# Tuning an Antibody Against an EthD Domain-Containing Protein

The target, an EthD domain-containing protein: MVKFTILLRKRADLSHDEFVTYHKTKHAPLFISLPEVQQHVRRYVQCHSLPIALPGMPPQAYDGITELWFDNEAAMGQVFMSERYLALVRPDEAKFLDMGGCGFLVCSENPVL

The starting antibody Fv, with heavy and light variable domains: VH: QVQLQESGPGLVKPSETLSLTCTVSGFFIFMFNYHWVRQAPGKGLEWLGVIFFGILTNYNTPFTSRLTISVDTSKNQFSLKLSSVTAADTAVYYCARTLDLEIDHWGQGTLVTVSS VL: EIVLTQSPDFQSVTPKEKVTITCRASQSVGTYLHWYQQKPDQSPKLLIKHATPLQSGIPSRFSGSGSGTDFTLTINSLEAEDAATYYCQQSKDWPKTFGQGTKLEIK

Co-folded model of the target and the binder:
């Protein structure tokens, strides 16, 4: 089991609400409509930042997180190198994300509680 | 402004490993796909391979045993290693970027000569 | 793998002429065909993506057409700066492949 995590930075010309609405109601339905996604993604979670300031902490650096679970790296390849993902999903990401400002992490999980 | 710049030795001996680096400036490397393409003198363009998200690779069939593409995220660089080179590997090597399907940015290219 | 065959290989052209370059794919690539221009001693530059749309900053004298297996790049009223080698490239299938190139020279 591998977890693919994207640290999301929204386009500067979108409000937070516009970003969240697009991510939830346009991007997510598009992504899950792909046969490769239905076959290989085991879990999909979107996180969106809350308007919370923590005393003594810098402002939140990201507007959200996308989390995707796959059985293995090969399953990730089946999705991210597919024609449908490249032709349909990648262009849609550019509509709401600052593509140069996002980060990612591929990790394993260690449940502690 | 997005820029791609190749660097590495211009001369490599036969049977050795050709090693090139592409430095990406103007954005973080992760959200795009990075390719190597080469052009032998007086010849056309040949696609070598791609790396997605720093870890997912696809190599052109003749190169699957000799080619490695990798990313160094701390330097915002990706690299090519081509082992067991011969004179047939003499070419201008380009690094290139795609968001989805078309190559939207090319490096300047660097000539690599394989000669004893 | 998908083979792309360009025609002609070479053409000597006069400024202000209309020039047509063709690209034929060995199997259907839909609209996943792109055109690049390479001037002498320079890297390639994207002209046309997905068969038809012009890349930002490309002069309107360039146009693309076609789908499936037969594609055309047209230069209406050729300019001297258009002397270059032109490549088609398909992105439908792995490996990605290029046509052999079409070289245009000014008479």
């Amino acid at each position: 089991m591998v977890k693919f995590t994207i640290l999301l930075r929204k386009r500067a010309d979108l409000s937070h609400d516009e970003f969240v609405t697009y991510h939830k109601t346009k991007h997510a339905p598009l992504f899950i409509s792909l046969p490769e996604v239905q076959q290989h993604v085991r879990r999909y979670v979107q996180c969106h930042s809350l308007p919370i300031a923590l005393p003594g902490m810098p402002p939140q650096a990201y507007d959200g997180i996308t989390e995707l679970w796959f059985d293995n790296e090969a399953a990730m390849g089946q999705v991210f190198m597919s024609e449908r993902y490249l032709a349909l999903v990648r262009p849609d990401e550019a509509k709401f994300l600052d593509m140069g400002g996002c980060g990612f992490l591929v990790c394993s999980e260690n449940p502690v509680l | 402004q997005v820029q791609l710049q190749e660097s590495g030795p211009g001369l490599v001996k036969p049977s050795e490993t050709l090693s090139l680096t592409c430095t990406v400036s103007g954005f973080f490397i992760f959200m795009f796909n990075y390719h190597w393409v080469r052009q032998a003198p007086g010849k056309g363009l040949e696609w070598l391979g791609v790396i997605f998200f720093g870890i997912l690779t696809n190599y052109n069939t003749p190169f699957t045993s000799r080619l490695t593409i990798s990313v160094d995220t701390s330097k915002n660089q990706f690299s090519l290693k081509l082992s067991s080179v011969t004179a047939a590997d003499t070419a201008v090597y380009y690094c290139a970027r795609t968001l989805d399907l078309e190559i939207d940015h090319w490096g300047q290219g660097t000539l690599v000569t394989v000669s004893s | 793998e998908i083979v792309l065959t360009q025609s002609p290989d070479f053409q000597s052209v006069t400024p202000k002429e209309k020039v047509t370059i063709t690209c034929r794919a060995s199997q259907s690539v839909g609209t996943y065909l792109h055109w690049y221009q390479q001037k002498p001693d320079q890297s390639p530059k994207l002209l046309i993506k997905h068969a038809t749309p012009l890349q930002s900053g490309i002069p309107s004298r360039f146009s693309g057409s076609g789908s499936g297996t037969d594609f055309t790049l047209t230069i209406n009223s050729l300019e001297a700066e258009d002397a270059a080698t032109y490549y088609c490239q398909q992105s439908k299938d792995w490996p990605k492949t290029f046509g052999q190139g079409t070289k245009l020279e000014i008479k």

The site is largely helical. It combines hydrophobic target residues such as Phe80, Met81, Leu86 and Pro91 with charged Glu83 and Arg90, and extends to a loop bearing Met99 and strands bearing Phe4 and Phe104. Numbering is sequential along each chain and follows no antibody scheme.

All structures and outcomes here are model predictions, not experimental results. Each variant is built on the current lead, initially the starting design, and only improvements are carried forward.

## Variant 1

Problem: Would heavy Asp100Val with heavy Leu101Val hurt how this binder sticks to the target?

Solution: Yes, the pair is predicted to hurt. In the current lead, heavy Asp100 rests against target Pro91, and heavy Leu101 against target Leu86 and Ala87. Valine may be too short to replace the leucine, but the variant has no reliable modelled structure, and neither mutation can be blamed alone.

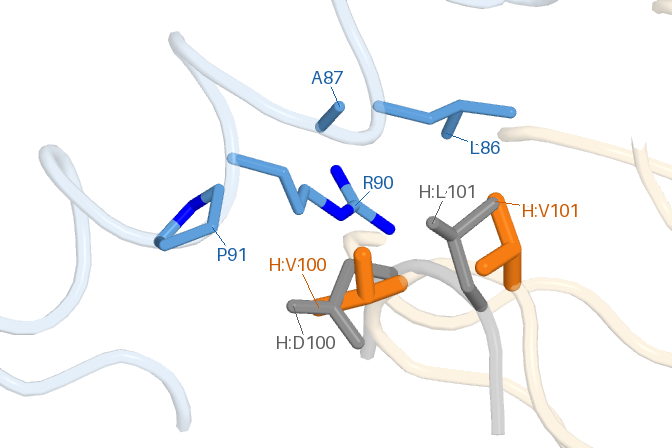
Heavy Asp100Val and Leu101Val near target Leu86, Ala87, Arg90 and Pro91, with old side chains gray, new ones orange and target residues blue. Only one of the repeated predictions is pictured each time, with dashes for its possible hydrogen bonds; a bond that most other predictions lack is treated as absent in the text.

## Variant 2

Problem: Relative to the current lead, would heavy Leu99Phe be expected to raise or lower binding?

Solution: Raise it, most likely. Phenylalanine keeps leucine's backbone hydrogen bond to target Arg90 and adds packing against target Arg90, Ala94 and Met99. The broad ring probably covers surface that leucine leaves exposed. Elsewhere, light Trp94 gains contact with target Met81, while heavy Phe32 loses target Met99. This variant becomes the current lead.

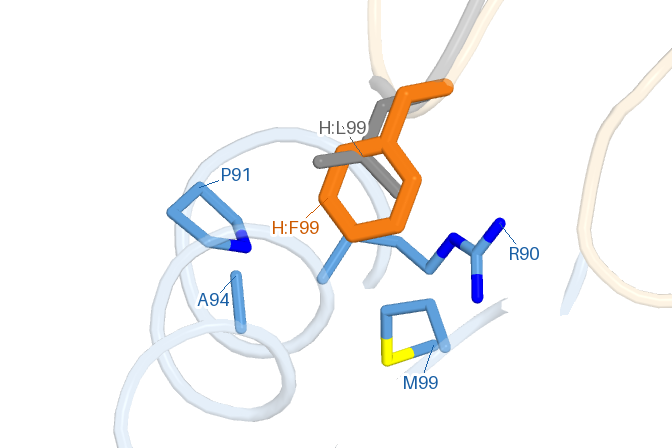
Heavy Leu99Phe beside target Arg90, Pro91, Ala94 and Met99.

## Variant 3

Problem: Up, down, or flat: predicted binding after heavy Phe30Gln and heavy Phe53Met?

Solution: Down, sharply. Both original rings touch target Phe104, and heavy Phe53 also meets target Phe4 and Phe80. The variant cannot be placed with confidence. A polar amide and a flexible thioether plausibly break up this aromatic cluster, though their separate effects are unknown.

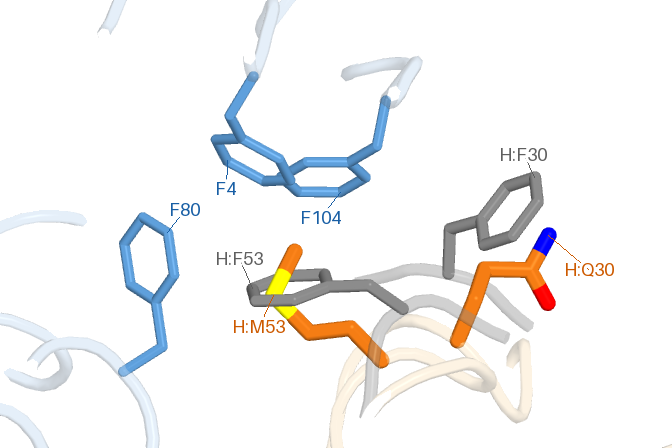
Heavy Phe30Gln and Phe53Met with target Phe4, Phe80 and Phe104.

## Variant 4

Problem: How is binding expected to be affected by heavy Phe27Thr?

Solution: Negatively. Phenylalanine lies against target Gly100, whereas threonine only grazes it. Glycine leaves the backbone exposed, which probably suits a flat ring. A new contact between heavy Ile55 and target Glu73 does not appear to compensate.

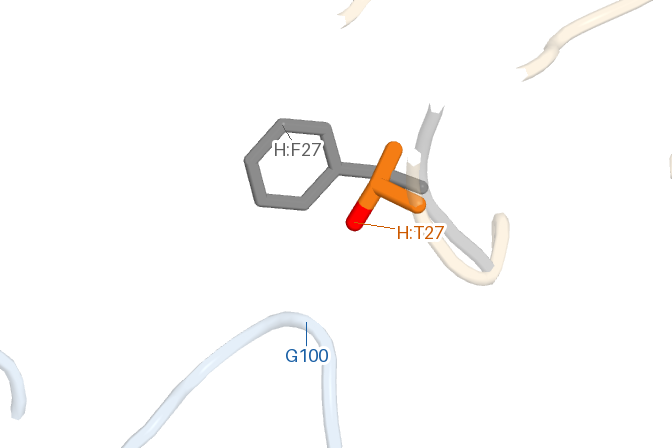
Heavy Phe27Thr next to target Gly100.

## Variant 5

Problem: Would heavy Asp100Ile hurt the binder's hold on the target?

Solution: Yes, it's predicted to hurt. In the current lead, the aspartate sits against target Arg90. Isoleucine removes a negative charge beside that arginine and adds branched bulk, but its placement is uncertain, so the cause stays open.

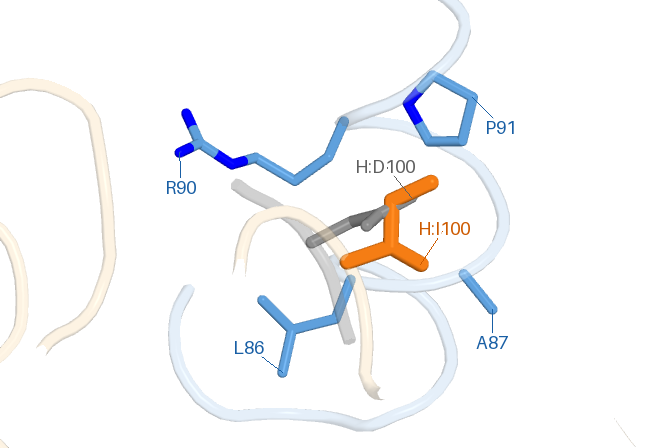
Heavy Asp100Ile near target Leu86, Ala87, Arg90 and Pro91.

## Variant 6

Problem: Would heavy Asp100Trp be expected to raise or lower binding relative to the current lead?

Solution: Lower it, most likely, and by a lot. No dependable structure shows what replaces the aspartate's contact with target Arg90. The large, rigid indole may simply not fit against the helix.

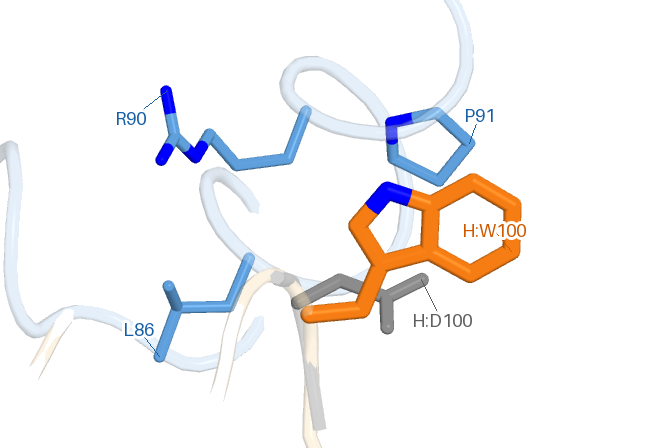
Heavy Asp100Trp with target Leu86, Arg90 and Pro91.

## Variant 7

Problem: Up, down, or flat: modelled binding after light Trp94Met?

Solution: Far down. Tryptophan both leans on target Met81 and hydrogen-bonds to its backbone. The variant's arrangement is unresolved, but methionine has neither a broad ring nor a side-chain hydrogen-bond donor, so it probably fills neither role well.

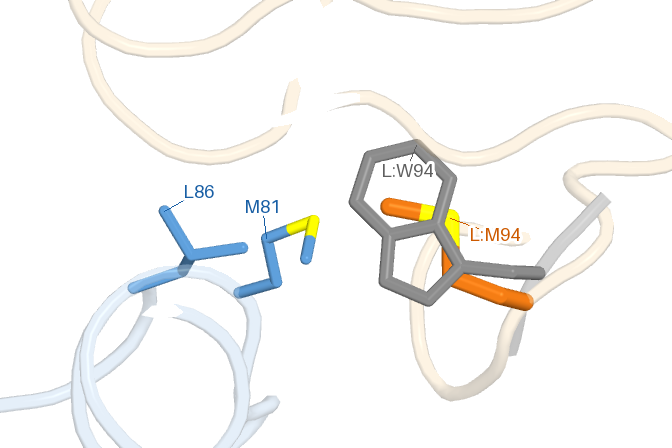
Light Trp94Met beside target Met81 and Leu86.

## Variant 8

Problem: How is predicted binding affected by heavy Asp100Met?

Solution: It isn't, really. Methionine trades the aspartate's contact with target Arg90 for contacts with target Ala87 and Pro91. The even exchange suggests that a negative charge is dispensable here. The current lead keeps its aspartate.

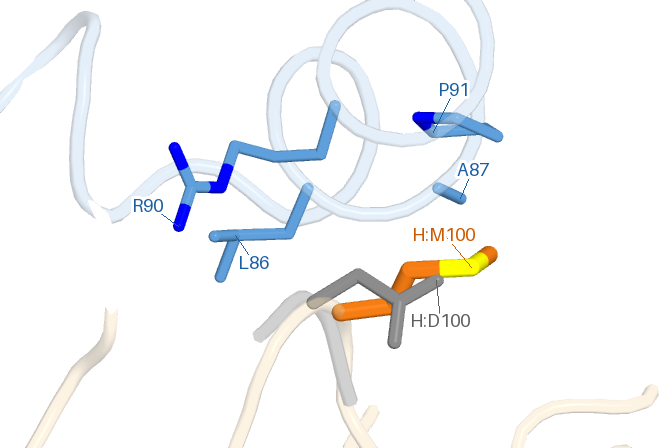
Heavy Asp100Met near target Leu86, Ala87, Arg90 and Pro91.

## Variant 9

Problem: Would heavy Phe52Met with heavy Leu101Lys hurt how the binder sticks?

Solution: Yes, the pair is predicted to hurt badly. Heavy Phe52 nestles among target Phe80, Met81 and Leu86, while heavy Leu101 covers target Leu86 and Ala87. Removing a ring and adding a charge could each disturb this hydrophobic patch, but no trustworthy structure emerges to show how.

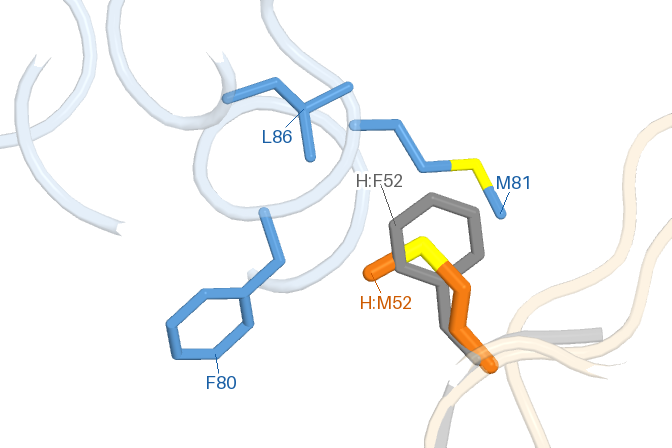
Heavy Phe52Met with target Phe80, Met81 and Leu86.

## Variant 10

Problem: Relative to the current lead, would heavy Ile29Ser be expected to raise or lower binding?

Solution: Raise it, most likely. Isoleucine makes no consistent target contact, and serine only brushes target Met99, while heavy Leu56 loses touch with target Phe80. These contacts do not explain the gain, though a small polar residue may suit the binder's loop better. This variant becomes the current lead.

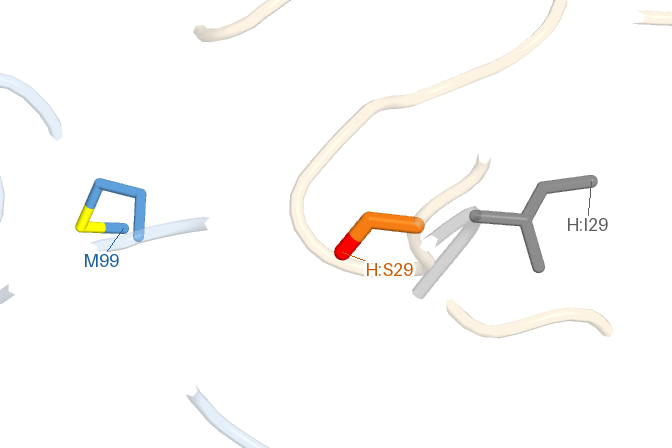
Heavy Ile29Ser next to target Met99.

## Variant 11

Problem: Up, down, or flat: computed binding after heavy Phe52Ile and heavy Leu56Tyr?

Solution: Down, steeply. Heavy Phe52 contacts target Phe80, Met81 and Leu86, and heavy Leu56 contacts target Glu73, Met76 and Met81. Reshaping both may spoil a close fit around target Met81, although the variant's own contacts cannot be established.

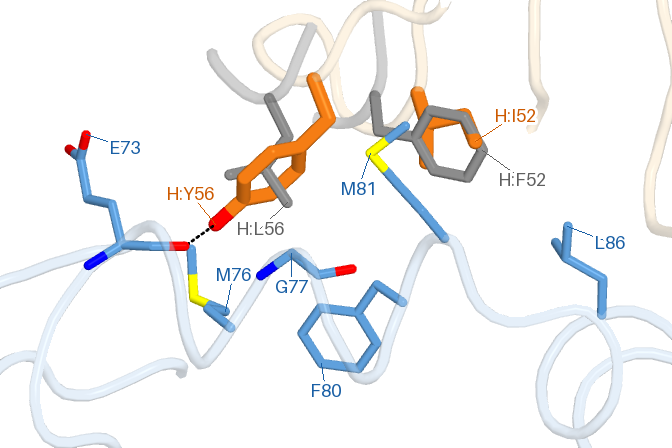
Heavy Phe52Ile and Leu56Tyr near target Glu73, Met76, Gly77, Phe80, Met81 and Leu86.

## Variant 12

Problem: How is binding expected to be affected by heavy Leu56Tyr alone?

Solution: Very negatively. Leucine fits against target Glu73, Met76 and Met81, whereas tyrosine yields no convincing bound arrangement. Its longer, rigid ring probably crowds the helix. This mutation suffices for a large predicted loss, so the effect of heavy Phe52Ile remains unknown.

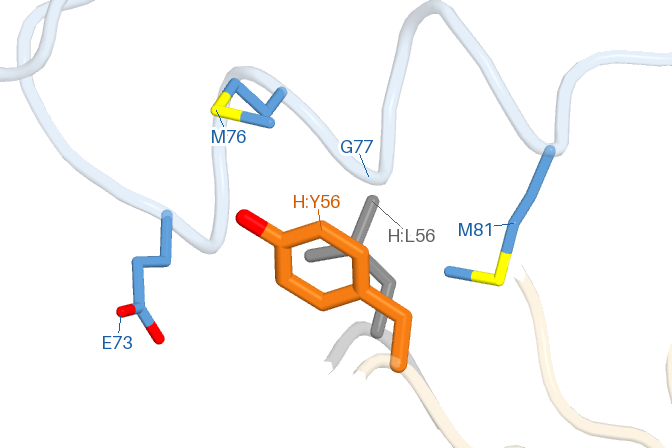
Heavy Leu56Tyr beside target Glu73, Met76, Gly77 and Met81.

## Variant 13

Problem: Would light Tyr32Ser hurt how this binder sticks to the target?

Solution: No, it's actually predicted to help. Serine keeps the hydrogen bond to target Glu83 while giving up tyrosine's packing against target Glu83 and Ala87. Heavy Ile55 also loses contact with target Val106. The hydroxyl seems to be what matters, though the contacts do not show why shedding the ring helps. This variant becomes the current lead.

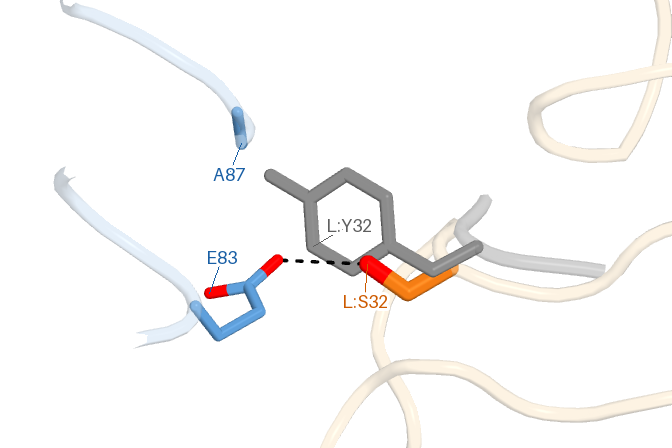
Light Tyr32Ser with target Glu83 and Ala87.

## Variant 14

Problem: Would heavy Leu101Lys alone be expected to raise or lower binding relative to the current lead?

Solution: Lower it, most likely, and greatly. Lysine retains leucine's contacts with target Leu86 and Ala87 and forms a salt bridge to target Glu83, but light Ser32 loses its hydrogen bond to that glutamate. Elsewhere, heavy Ile55 regains target Val106 and heavy Leu56 regains target Phe80. The lost bond and the cost of placing a charge against nonpolar surface probably outweigh these additions.

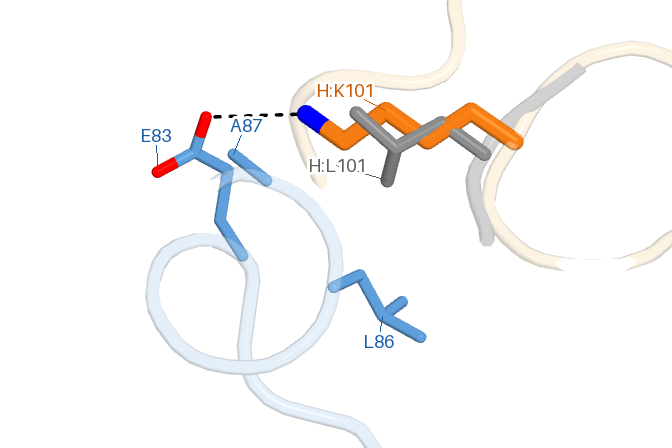
Heavy Leu101Lys near target Glu83, Leu86 and Ala87.

## Variant 15

Problem: Up, down, or flat: predicted binding after heavy Phe30Leu and heavy Asp100Thr?

Solution: Up. Leucine settles against target Phe104, which the phenylalanine only skims in the current lead. Threonine exchanges the aspartate's contact with target Arg90 for target Leu86 and Pro91, plausibly a good match for its methyl group.

Nearby, heavy Ser29 gains a hydrogen bond to the backbone of target Met99, heavy Phe27 reaches that same methionine, and heavy Met31 meets target Glu93. Heavy Phe52 loses target Phe80, and heavy Leu101 loses target Ala87. Neither mutation can be credited alone, and both join the current lead.

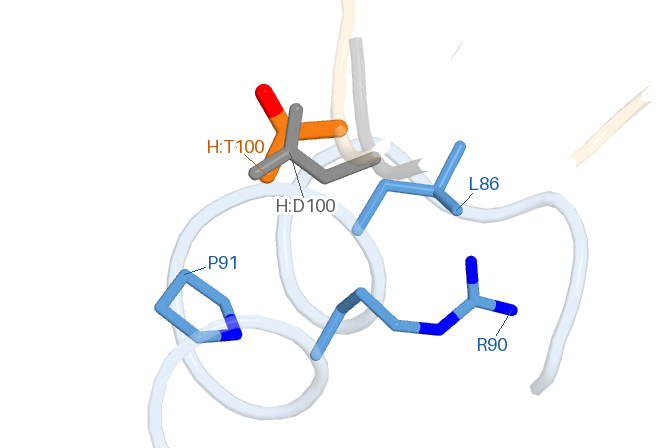
Heavy Asp100Thr beside target Leu86, Arg90 and Pro91.

## Variant 16

Problem: How is modelled binding affected by heavy Ile55Val?

Solution: It isn't, really. Both side chains touch target Val106, so isoleucine's extra carbon appears to add little. The current lead keeps isoleucine.

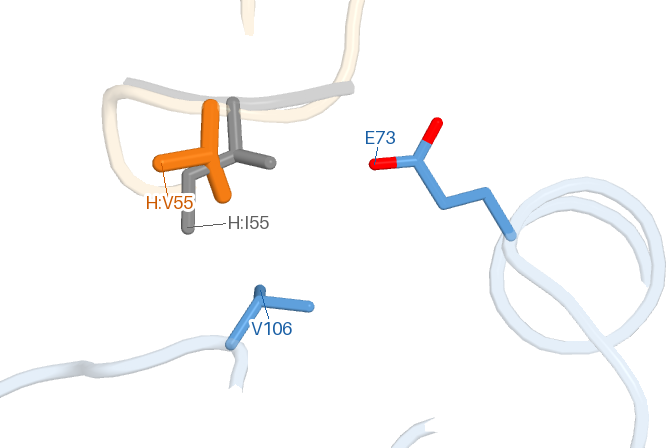
Heavy Ile55Val with target Glu73 and Val106.

## What the predictions favor

The best design carries heavy Ile29Ser, Phe30Leu, Leu99Phe and Asp100Thr, plus light Tyr32Ser. It is predicted to bind far better than the start, and its interface is modelled with confidence.

Its sequence: VH: QVQLQESGPGLVKPSETLSLTCTVSGFFSLMFNYHWVRQAPGKGLEWLGVIFFGILTNYNTPFTSRLTISVDTSKNQFSLKLSSVTAADTAVYYCARTFTLEIDHWGQGTLVTVSS VL: EIVLTQSPDFQSVTPKEKVTITCRASQSVGTSLHWYQQKPDQSPKLLIKHATPLQSGIPSRFSGSGSGTDFTLTINSLEAEDAATYYCQQSKDWPKTFGQGTKLEIK

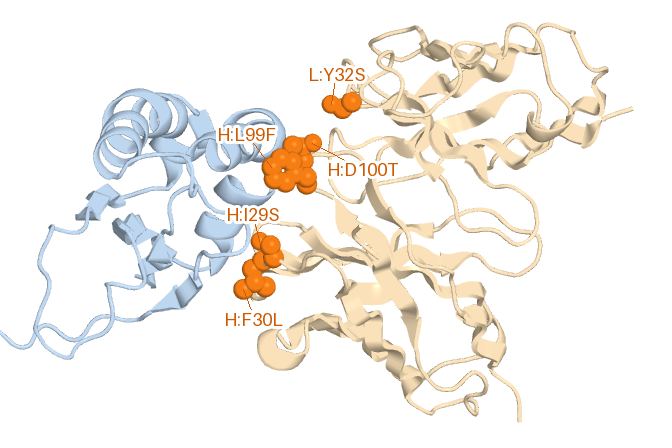
The whole final complex, with the target pale blue, the binder pale orange and side chains that differ from the start as orange spheres.

The predictions favor a closely fitted hydrophobic interface. Heavy Phe53 and Leu30 meet the aromatic patch around target Phe104, while heavy Phe52, Leu56 and Leu101 cover the helical surface. Rings are preferred at heavy 27, over target Gly100, and at heavy 99, against target Arg90 and Met99. Light 94 favors tryptophan, which offers target Met81 both a ring and a hydrogen bond.

Polar contacts complete the fit. Heavy Met31, Asn33 and Phe99 hydrogen-bond to target Arg90, and light Ser32 and Lys92 engage target Glu83. Serine is favored over the larger starting residues at heavy 29 and light 32. Heavy 100 accepts aspartate, flexible methionine or, alongside heavy Leu30, threonine, and heavy 55 takes isoleucine or valine.

The predictions argue against isoleucine or tryptophan at heavy 100, tyrosine at heavy 56, and glutamine at heavy 30 paired with methionine at heavy 53. They also favor leucine over lysine at heavy 101, even though lysine offers a salt bridge.